# A nanobody interface with the S1 motif domain of dhx8

The target is the S1 motif domain of the ATP-dependent RNA helicase dhx8 from Dictyostelium discoideum.

Target sequence: YKIYDGKVSSINDYGCFVTLEGIAGRRDGLVHISQILSGRTKLNHPSDVVKRNQQVKVKILSVASSKISLSMK

Starting nanobody, numbered sequentially along the chain: QVQLVETGGGLVQAGGSLRLSCAASGSISGILLVGWFRQAPGKEREFVATIEIVGGITYYADSVKGRFTISRDNGKNMVYLQMHSLKPEDTAIYYCAALTPRSDRIPQAELYWGQGTQVTVSS

Co-folded model of the target and the binder:
Amino acid sequence: YKIYDGKVSSINDYGCFVTLEGIAGRRDGLVHISQILSGRTKLNHPSDVVKRNQQVKVKILSVASSKISLSMK
Amino acid sequence: QVQLVETGGGLVQAGGSLRLSCAASGSISGILLVGWFRQAPGKEREFVATIEIVGGITYYADSVKGRFTISRDNGKNMVYLQMHSLKPEDTAIYYCAALTPRSDRIPQAELYWGQGTQVTVSS
């Protein structure tokens, strides 16, 4: 899987949205909470480990319609 | 605005099975994800299972993987959580939740919750 740079744009109970960098046009995807970190203490909320505007590295799991599913793992 | 109603909870013996249902109504055309969280007394709410409405990708907590299956009924706006091999530690209030996208982070528009359904697993 290709690794992309991105920036966390928003956070919610299901995960975080990430704006992908280095791609033509603005593209946002969702990192589900199960995809944020492995081997860590159980997360109660994604904000325990990520912050808005944080730079992150992500993989694309799928692209469907206008929605991109991402993983940090 | 989205309304979510959970059904199917109840009392079951360890090793038993239950199926939870979540009916969605209202402005449902923009929903990205529907899934289940649970909260046991004195514990924090935890993720259980999620299904993406487009593409059907599923996510499970490690504690339920292999025992629980999330699915949806196309066109019926129903999401199901089939639970097998239930354990006393699965005892909790189970909440259905739906995520809708917004151009900004308006809290009430981002995530909608049902009222919950009790699941009790006796040993």

All structures and binding effects described here are computed, not measured.

## CDR1 and CDR3 around target Tyr14 and Phe17

Trial 1 makes L32A in CDR1, and the target is predicted to find this variant a looser partner than the starting design. Binder Leu32 rests against target Phe17, whereas the alanine variant cannot be placed reliably on the target. Shortening the side chain probably removes useful nonpolar contact, and Leu32 stays.

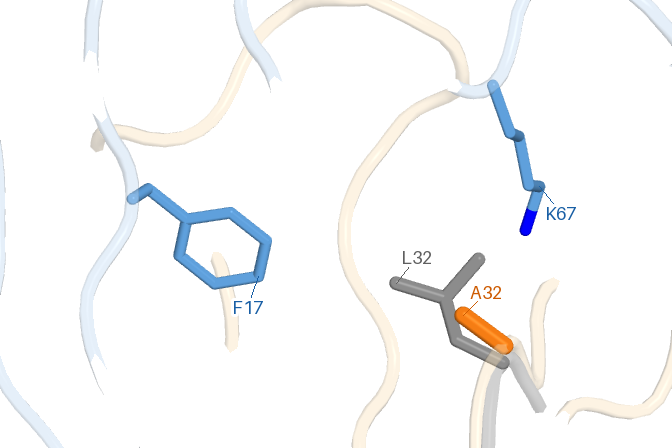
L32A beside target Phe17 and Lys67, with the old side chain in gray, the new one in orange and target residues in blue. Dashes in these pictures mark polar contacts in a single prediction; some don't hold up in repeat predictions, and the text doesn't count them.

Trial 2 makes L111F in CDR3, and predicted engagement of the target wanes. Binder Leu111 lies against target loop residues Asp13 and Tyr14. No dependable model of the new complex emerges, but a rigid aromatic ring may be too bulky here. The substitution is dropped.

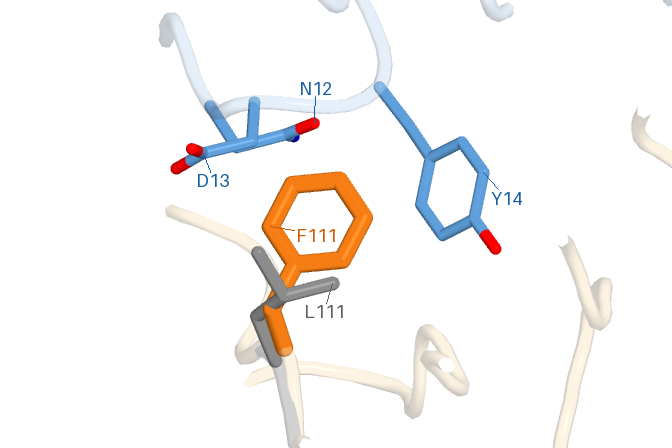
L111F, laid onto the earlier design's pose, with target Asn12, Asp13 and Tyr14.

In trial 3, the variant carrying L99I and L111F is predicted to bind less tightly than the running best, still the starting design. Binder Leu99, in CDR3, contacts target Asn12, Tyr14 and Phe17, and the variant's placement is uncertain. Because L111F is unfavorable alone, the effect of isoleucine is unknown. Neither is kept.

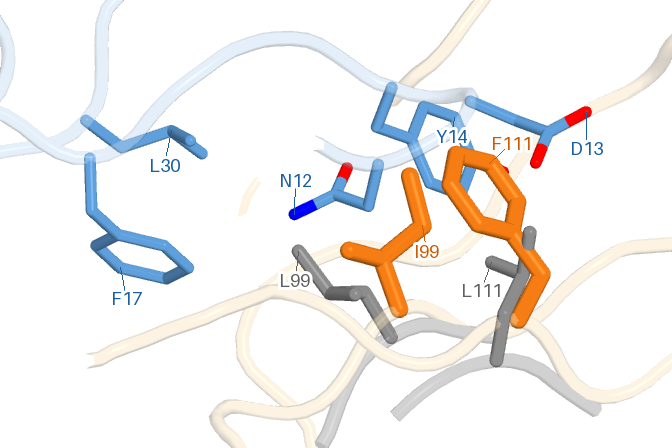
L99I and L111F, laid onto the earlier design's pose, with target Asn12, Asp13, Tyr14, Phe17 and Leu30.

Trial 4, P107S in CDR3, is a predicted improvement. Binder Pro107 has no consistent target contact. Ser107 forms a backbone hydrogen bond with target Ser10, lies against Phe17 and hydrogen-bonds to Asp28. Binder Arg105 also gains a salt bridge to target Asp28, and binder Ile106 meets Phe17. Replacing proline frees a backbone amide and relaxes the loop's geometry, which plausibly lets this stretch settle onto the target's strands. P107S is carried forward.

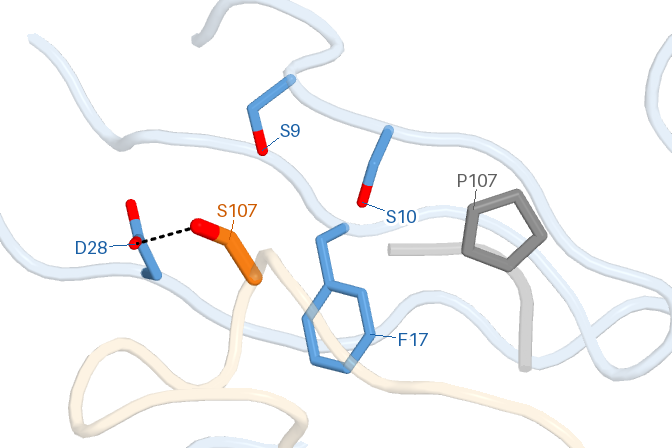
P107S, with the previous binder laid onto the variant's pose, beside target Ser9, Ser10, Phe17 and Asp28.

## The surface around target Tyr14, Leu30 and His32

In trial 5, L33E in CDR1 is computed to be strongly unfavorable for binding. In the running best, binder Leu33 sits against target Tyr14 and Leu30. The variant has no well-defined binding mode, and the cost of burying a carboxylate among these largely nonpolar side chains is a likely reason. Leu33 is retained.

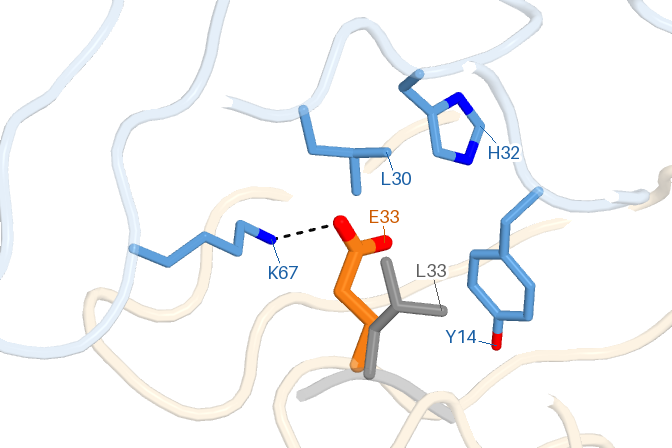
L33E with target Tyr14, Leu30, His32 and Lys67.

Trial 6 makes L33H, whose expected effect is much weaker binding. Again the complex cannot be modelled with confidence. Histidine is polar but usually uncharged, so the patch at target Tyr14 and Leu30 seems to disfavor more than charge alone, perhaps polarity or ring shape. The running best is unchanged.

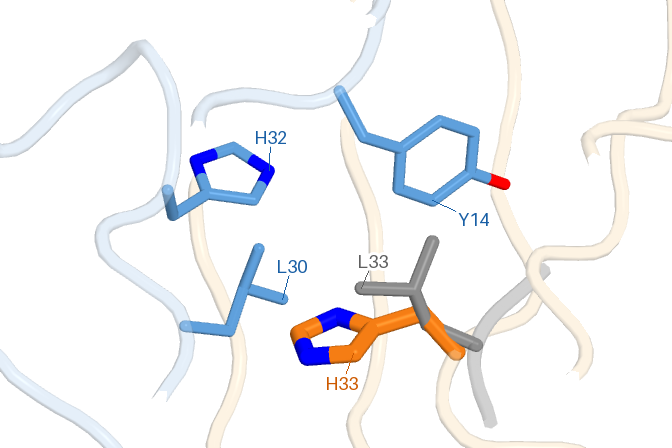
L33H with target Tyr14, Leu30 and His32.

Trial 7 combines Y59V in CDR2 with L99G, and the target is predicted to find the result a far looser partner. Binder Tyr59 lies against target His32 and Gln35, while Leu99 spans target Asn12, Tyr14 and Phe17. Both substitutions remove contact surface, and glycine may also loosen CDR3. The new contacts are unresolved and the two effects cannot be separated. Both are discarded.

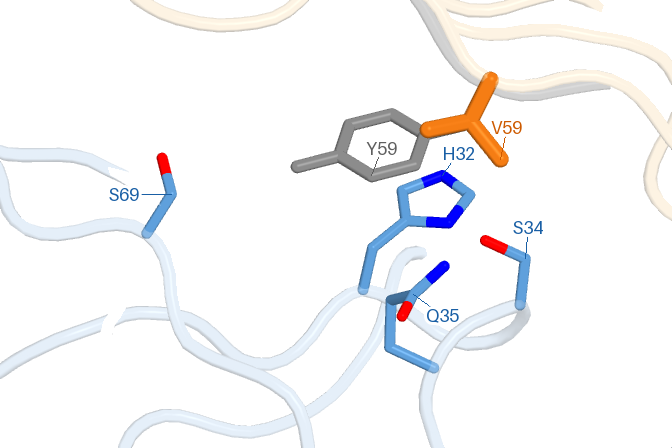
Y59V, laid onto the earlier design's pose, with target His32, Ser34, Gln35 and Ser69.

Trial 8 pairs I57L in CDR2 with L99G, and modelled engagement falls sharply. Binder Ile57 only grazes target Ser62 and Ser69, and the variant yields no trustworthy complex. As I57L is conservative and L99G is shared with trial 7, loss of the Leu99 side chain is the likelier cause, though it is not tested alone. Neither is kept.

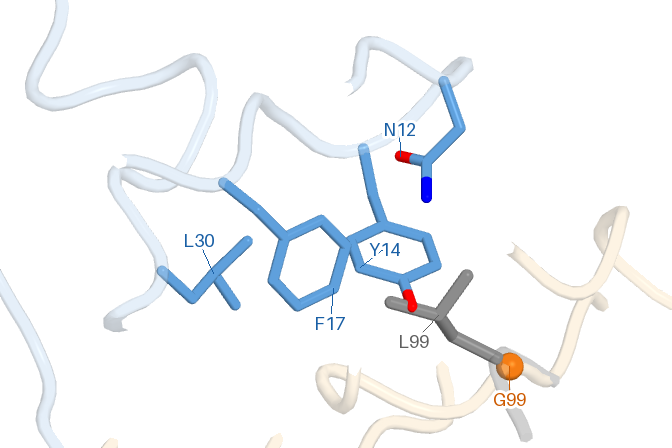
L99G with target Asn12, Tyr14, Phe17 and Leu30.

In trial 9, the G35M variant is predicted to bind far less tightly than the running best. Binder Gly35, in CDR1, makes a backbone hydrogen bond to target Tyr14. The variant's contacts cannot be assigned, but a side chain here may occupy the space the tyrosine needs to approach the backbone. Gly35 stays.

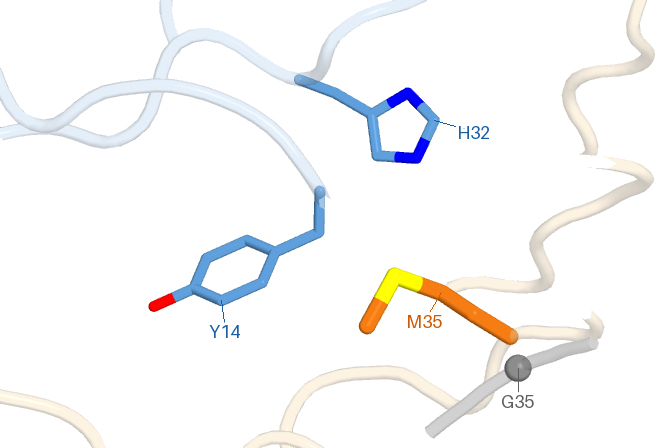
G35M with target Tyr14 and His32.

## CDR1 and CDR2 near target Lys67

Trial 10, V34M in CDR1 with V54Y in CDR2, is a computed improvement. Binder residue 34 only brushes target Tyr14, as either valine or methionine. Binder Val54 contacts target Ala64 and Lys67, whereas Tyr54 contacts Ser65 and Lys67. Binder Leu33 meanwhile loses its contact with Tyr14. The tyrosine ring may offer a broader face to the lysine's aliphatic chain, although this trial cannot divide the credit. Both substitutions join P107S in the running best.

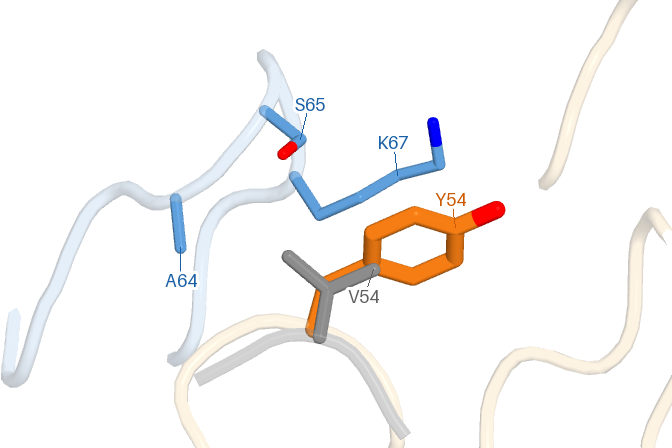
V54Y with target Ala64, Ser65 and Lys67.

In trial 11, L32R is predicted to be highly unfavorable for binding. Binder Leu32 now touches target Phe17 and Lys67, and the arginine variant finds no convincing placement. In this background, a long cationic side chain may be hard to fit beside the lysine, though the contacts do not establish this. Leu32 is retained.

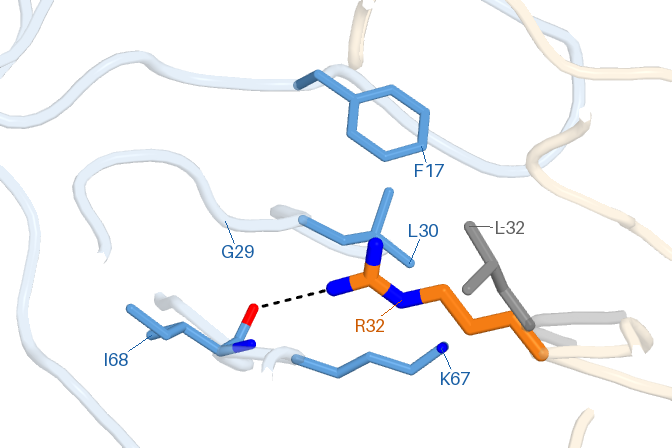
L32R with target Phe17, Gly29, Leu30, Lys67 and Ile68.

Trial 12 makes Y54I, and the expected effect is weaker binding. Binder Ile54 touches only target Ala64, giving up the tyrosine's contacts with Ser65 and Lys67. Binder Leu33 regains target Tyr14, evidently without compensating. With Met34 held constant, this comparison supports a contribution from Tyr54, probably because it reaches farther than a β-branched aliphatic residue. Tyr54 stays.

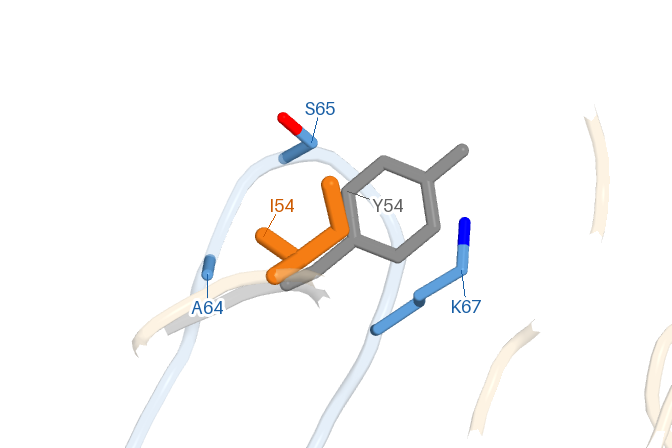
Y54I with target Ala64, Ser65 and Lys67.

## The target's Asn12–Tyr14 loop and nearby strands

With A109D in CDR3, in trial 13, the target is predicted to find the binder an essentially unchanged partner. Binder Asp109 keeps the alanine's contact with target Phe17 and adds hydrogen bonds to Ser10 and Asn12. Binder Arg105 escapes the like charge of target Arg26 but loses its salt bridge to Asp28, and binder Ser107 leaves Phe17. Gains and losses appear to cancel, and A109D is not adopted.

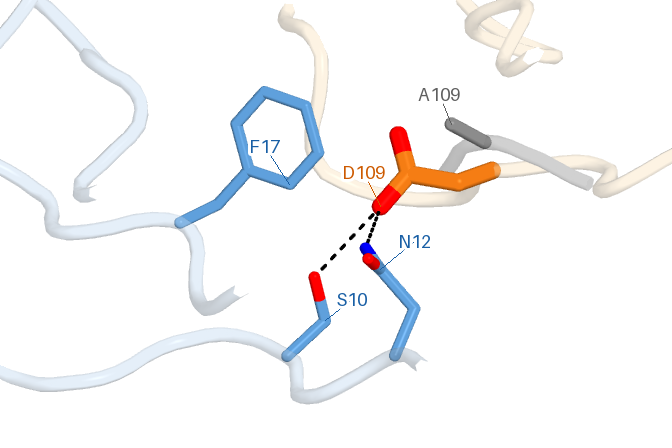
A109D with target Ser10, Asn12 and Phe17.

Trial 14 combines G35N with A98P in CDR3, and predicted engagement drops steeply. In the running best, Gly35 hydrogen-bonds to target Tyr14 and Ala98 makes only glancing contact with it. The variant has no reliable bound structure. Crowding at position 35 would agree with trial 9, but proline could also distort the base of CDR3. Both are dropped.

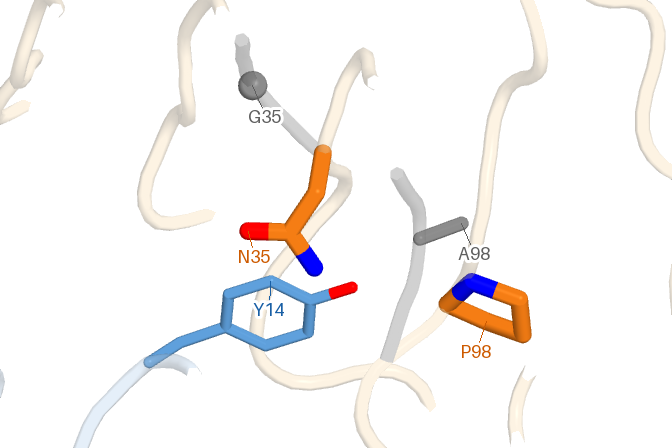
G35N and A98P with target Tyr14.

Trial 15, L111T, is a predicted improvement. Binder Thr111 preserves the leucine's contacts with target Asp13 and Tyr14 and adds a hydrogen bond to Asp13. The gain comes even though binder Phe37 loses contact with Asp13 and binder Arg105 loses its salt bridge to target Asp28. A small hydroxyl-bearing residue seems to suit this acidic loop better than leucine or the bulkier phenylalanine of trial 2. L111T enters the running best.

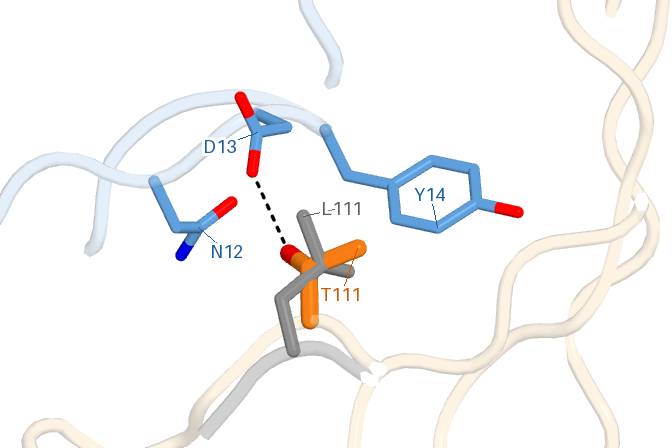
L111T with target Asn12, Asp13 and Tyr14.

In trial 16, L33M with A109N is computed to be unfavorable for binding. Binder Leu33 touches only target Leu30, while Met33 also reaches Tyr14 and His32. Binder Asn109 stays against target Phe17 and adds a hydrogen bond to Asn12. Elsewhere, binder Phe37 regains Asp13 and binder Thr111 loses Tyr14. These contacts, mostly gains, do not explain the result, and neither substitution is isolated. Both are discarded.

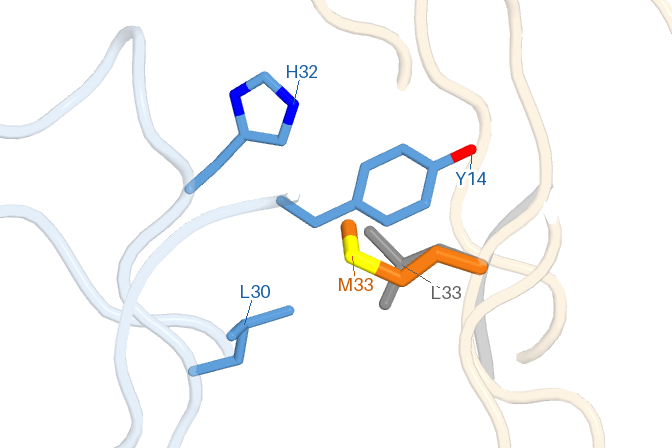
L33M with target Tyr14, Leu30 and His32.

In trial 17, the variant carrying L32R and Q108D is predicted to bind about as tightly as the running best. Binder Leu32 here contacts only target Lys67. Arg32 keeps that contact, adds Leu30 and hydrogen-bonds to the backbone of target Ile68, while binder Ser107 loses Phe17. Binder residue 108, in CDR3, has no persistent target contact in either form. The contrast with trial 11 could reflect the compensating charge of Asp108 or the presence of Thr111, and the cause is unresolved. Neither substitution is adopted.

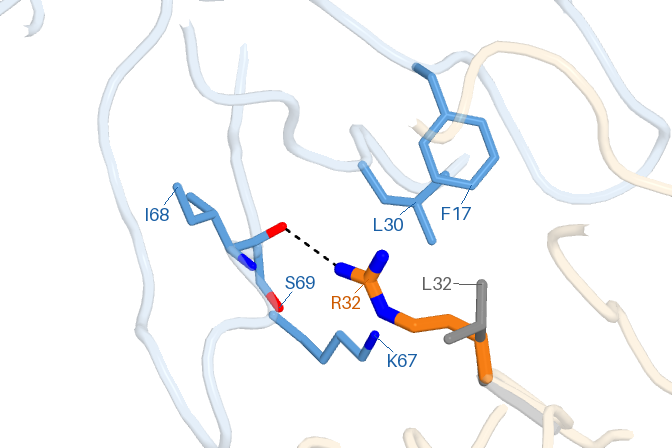
L32R with target Phe17, Leu30, Lys67, Ile68 and Ser69.

## The interface as a whole

The best design carries V34M, V54Y, P107S and L111T. It is predicted to bind far better than the starting nanobody, and its interface is modelled with confidence.

Final sequence: QVQLVETGGGLVQAGGSLRLSCAASGSISGILLMGWFRQAPGKEREFVATIEIYGGITYYADSVKGRFTISRDNGKNMVYLQMHSLKPEDTAIYYCAALTPRSDRISQAETYWGQGTQVTVSS

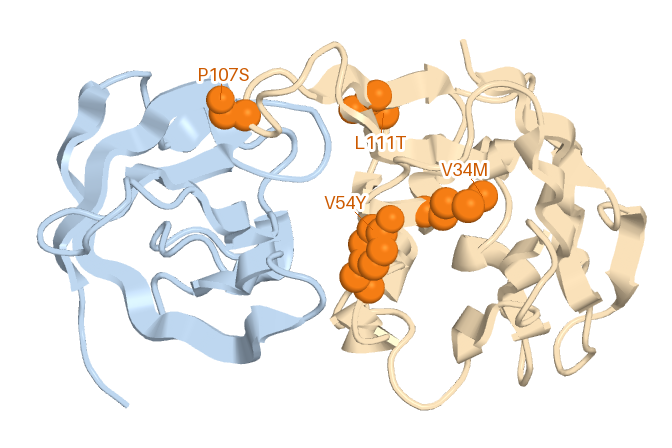
The final complex, with the target in pale blue, the binder in pale orange and the side chains that differ from the start as orange spheres.

The predictions favor a binder that surrounds target Tyr14 and covers Phe17. Binder Gly35 and Ala97 make backbone hydrogen bonds to Tyr14, Leu99 spans both rings, and Leu33 covers nearby target Leu30. Binder Phe47, Thr50 and Tyr59 meet target His32, and Glu46 pairs with target Lys42, although none of these four is tested alone.

Around this center, the predictions favor serine over proline at binder position 107, a small hydrogen-bond donor such as threonine at 111 facing target Asp13, and tyrosine at 54 against target Ser65 and Lys67. Met34 accompanies Tyr54 without independent evidence of benefit. Leucine is the dependable choice at 32, where alanine is disfavored and tolerance of arginine depends on the rest of the sequence.

They argue against charged or polar residues at 33, added bulk at 35, phenylalanine at 111 and, from paired substitutions only, glycine at 99. Extra hydrogen bonds from position 109 come with no net predicted gain in the variants tried, so a new contact is best weighed against what shifts elsewhere in the interface.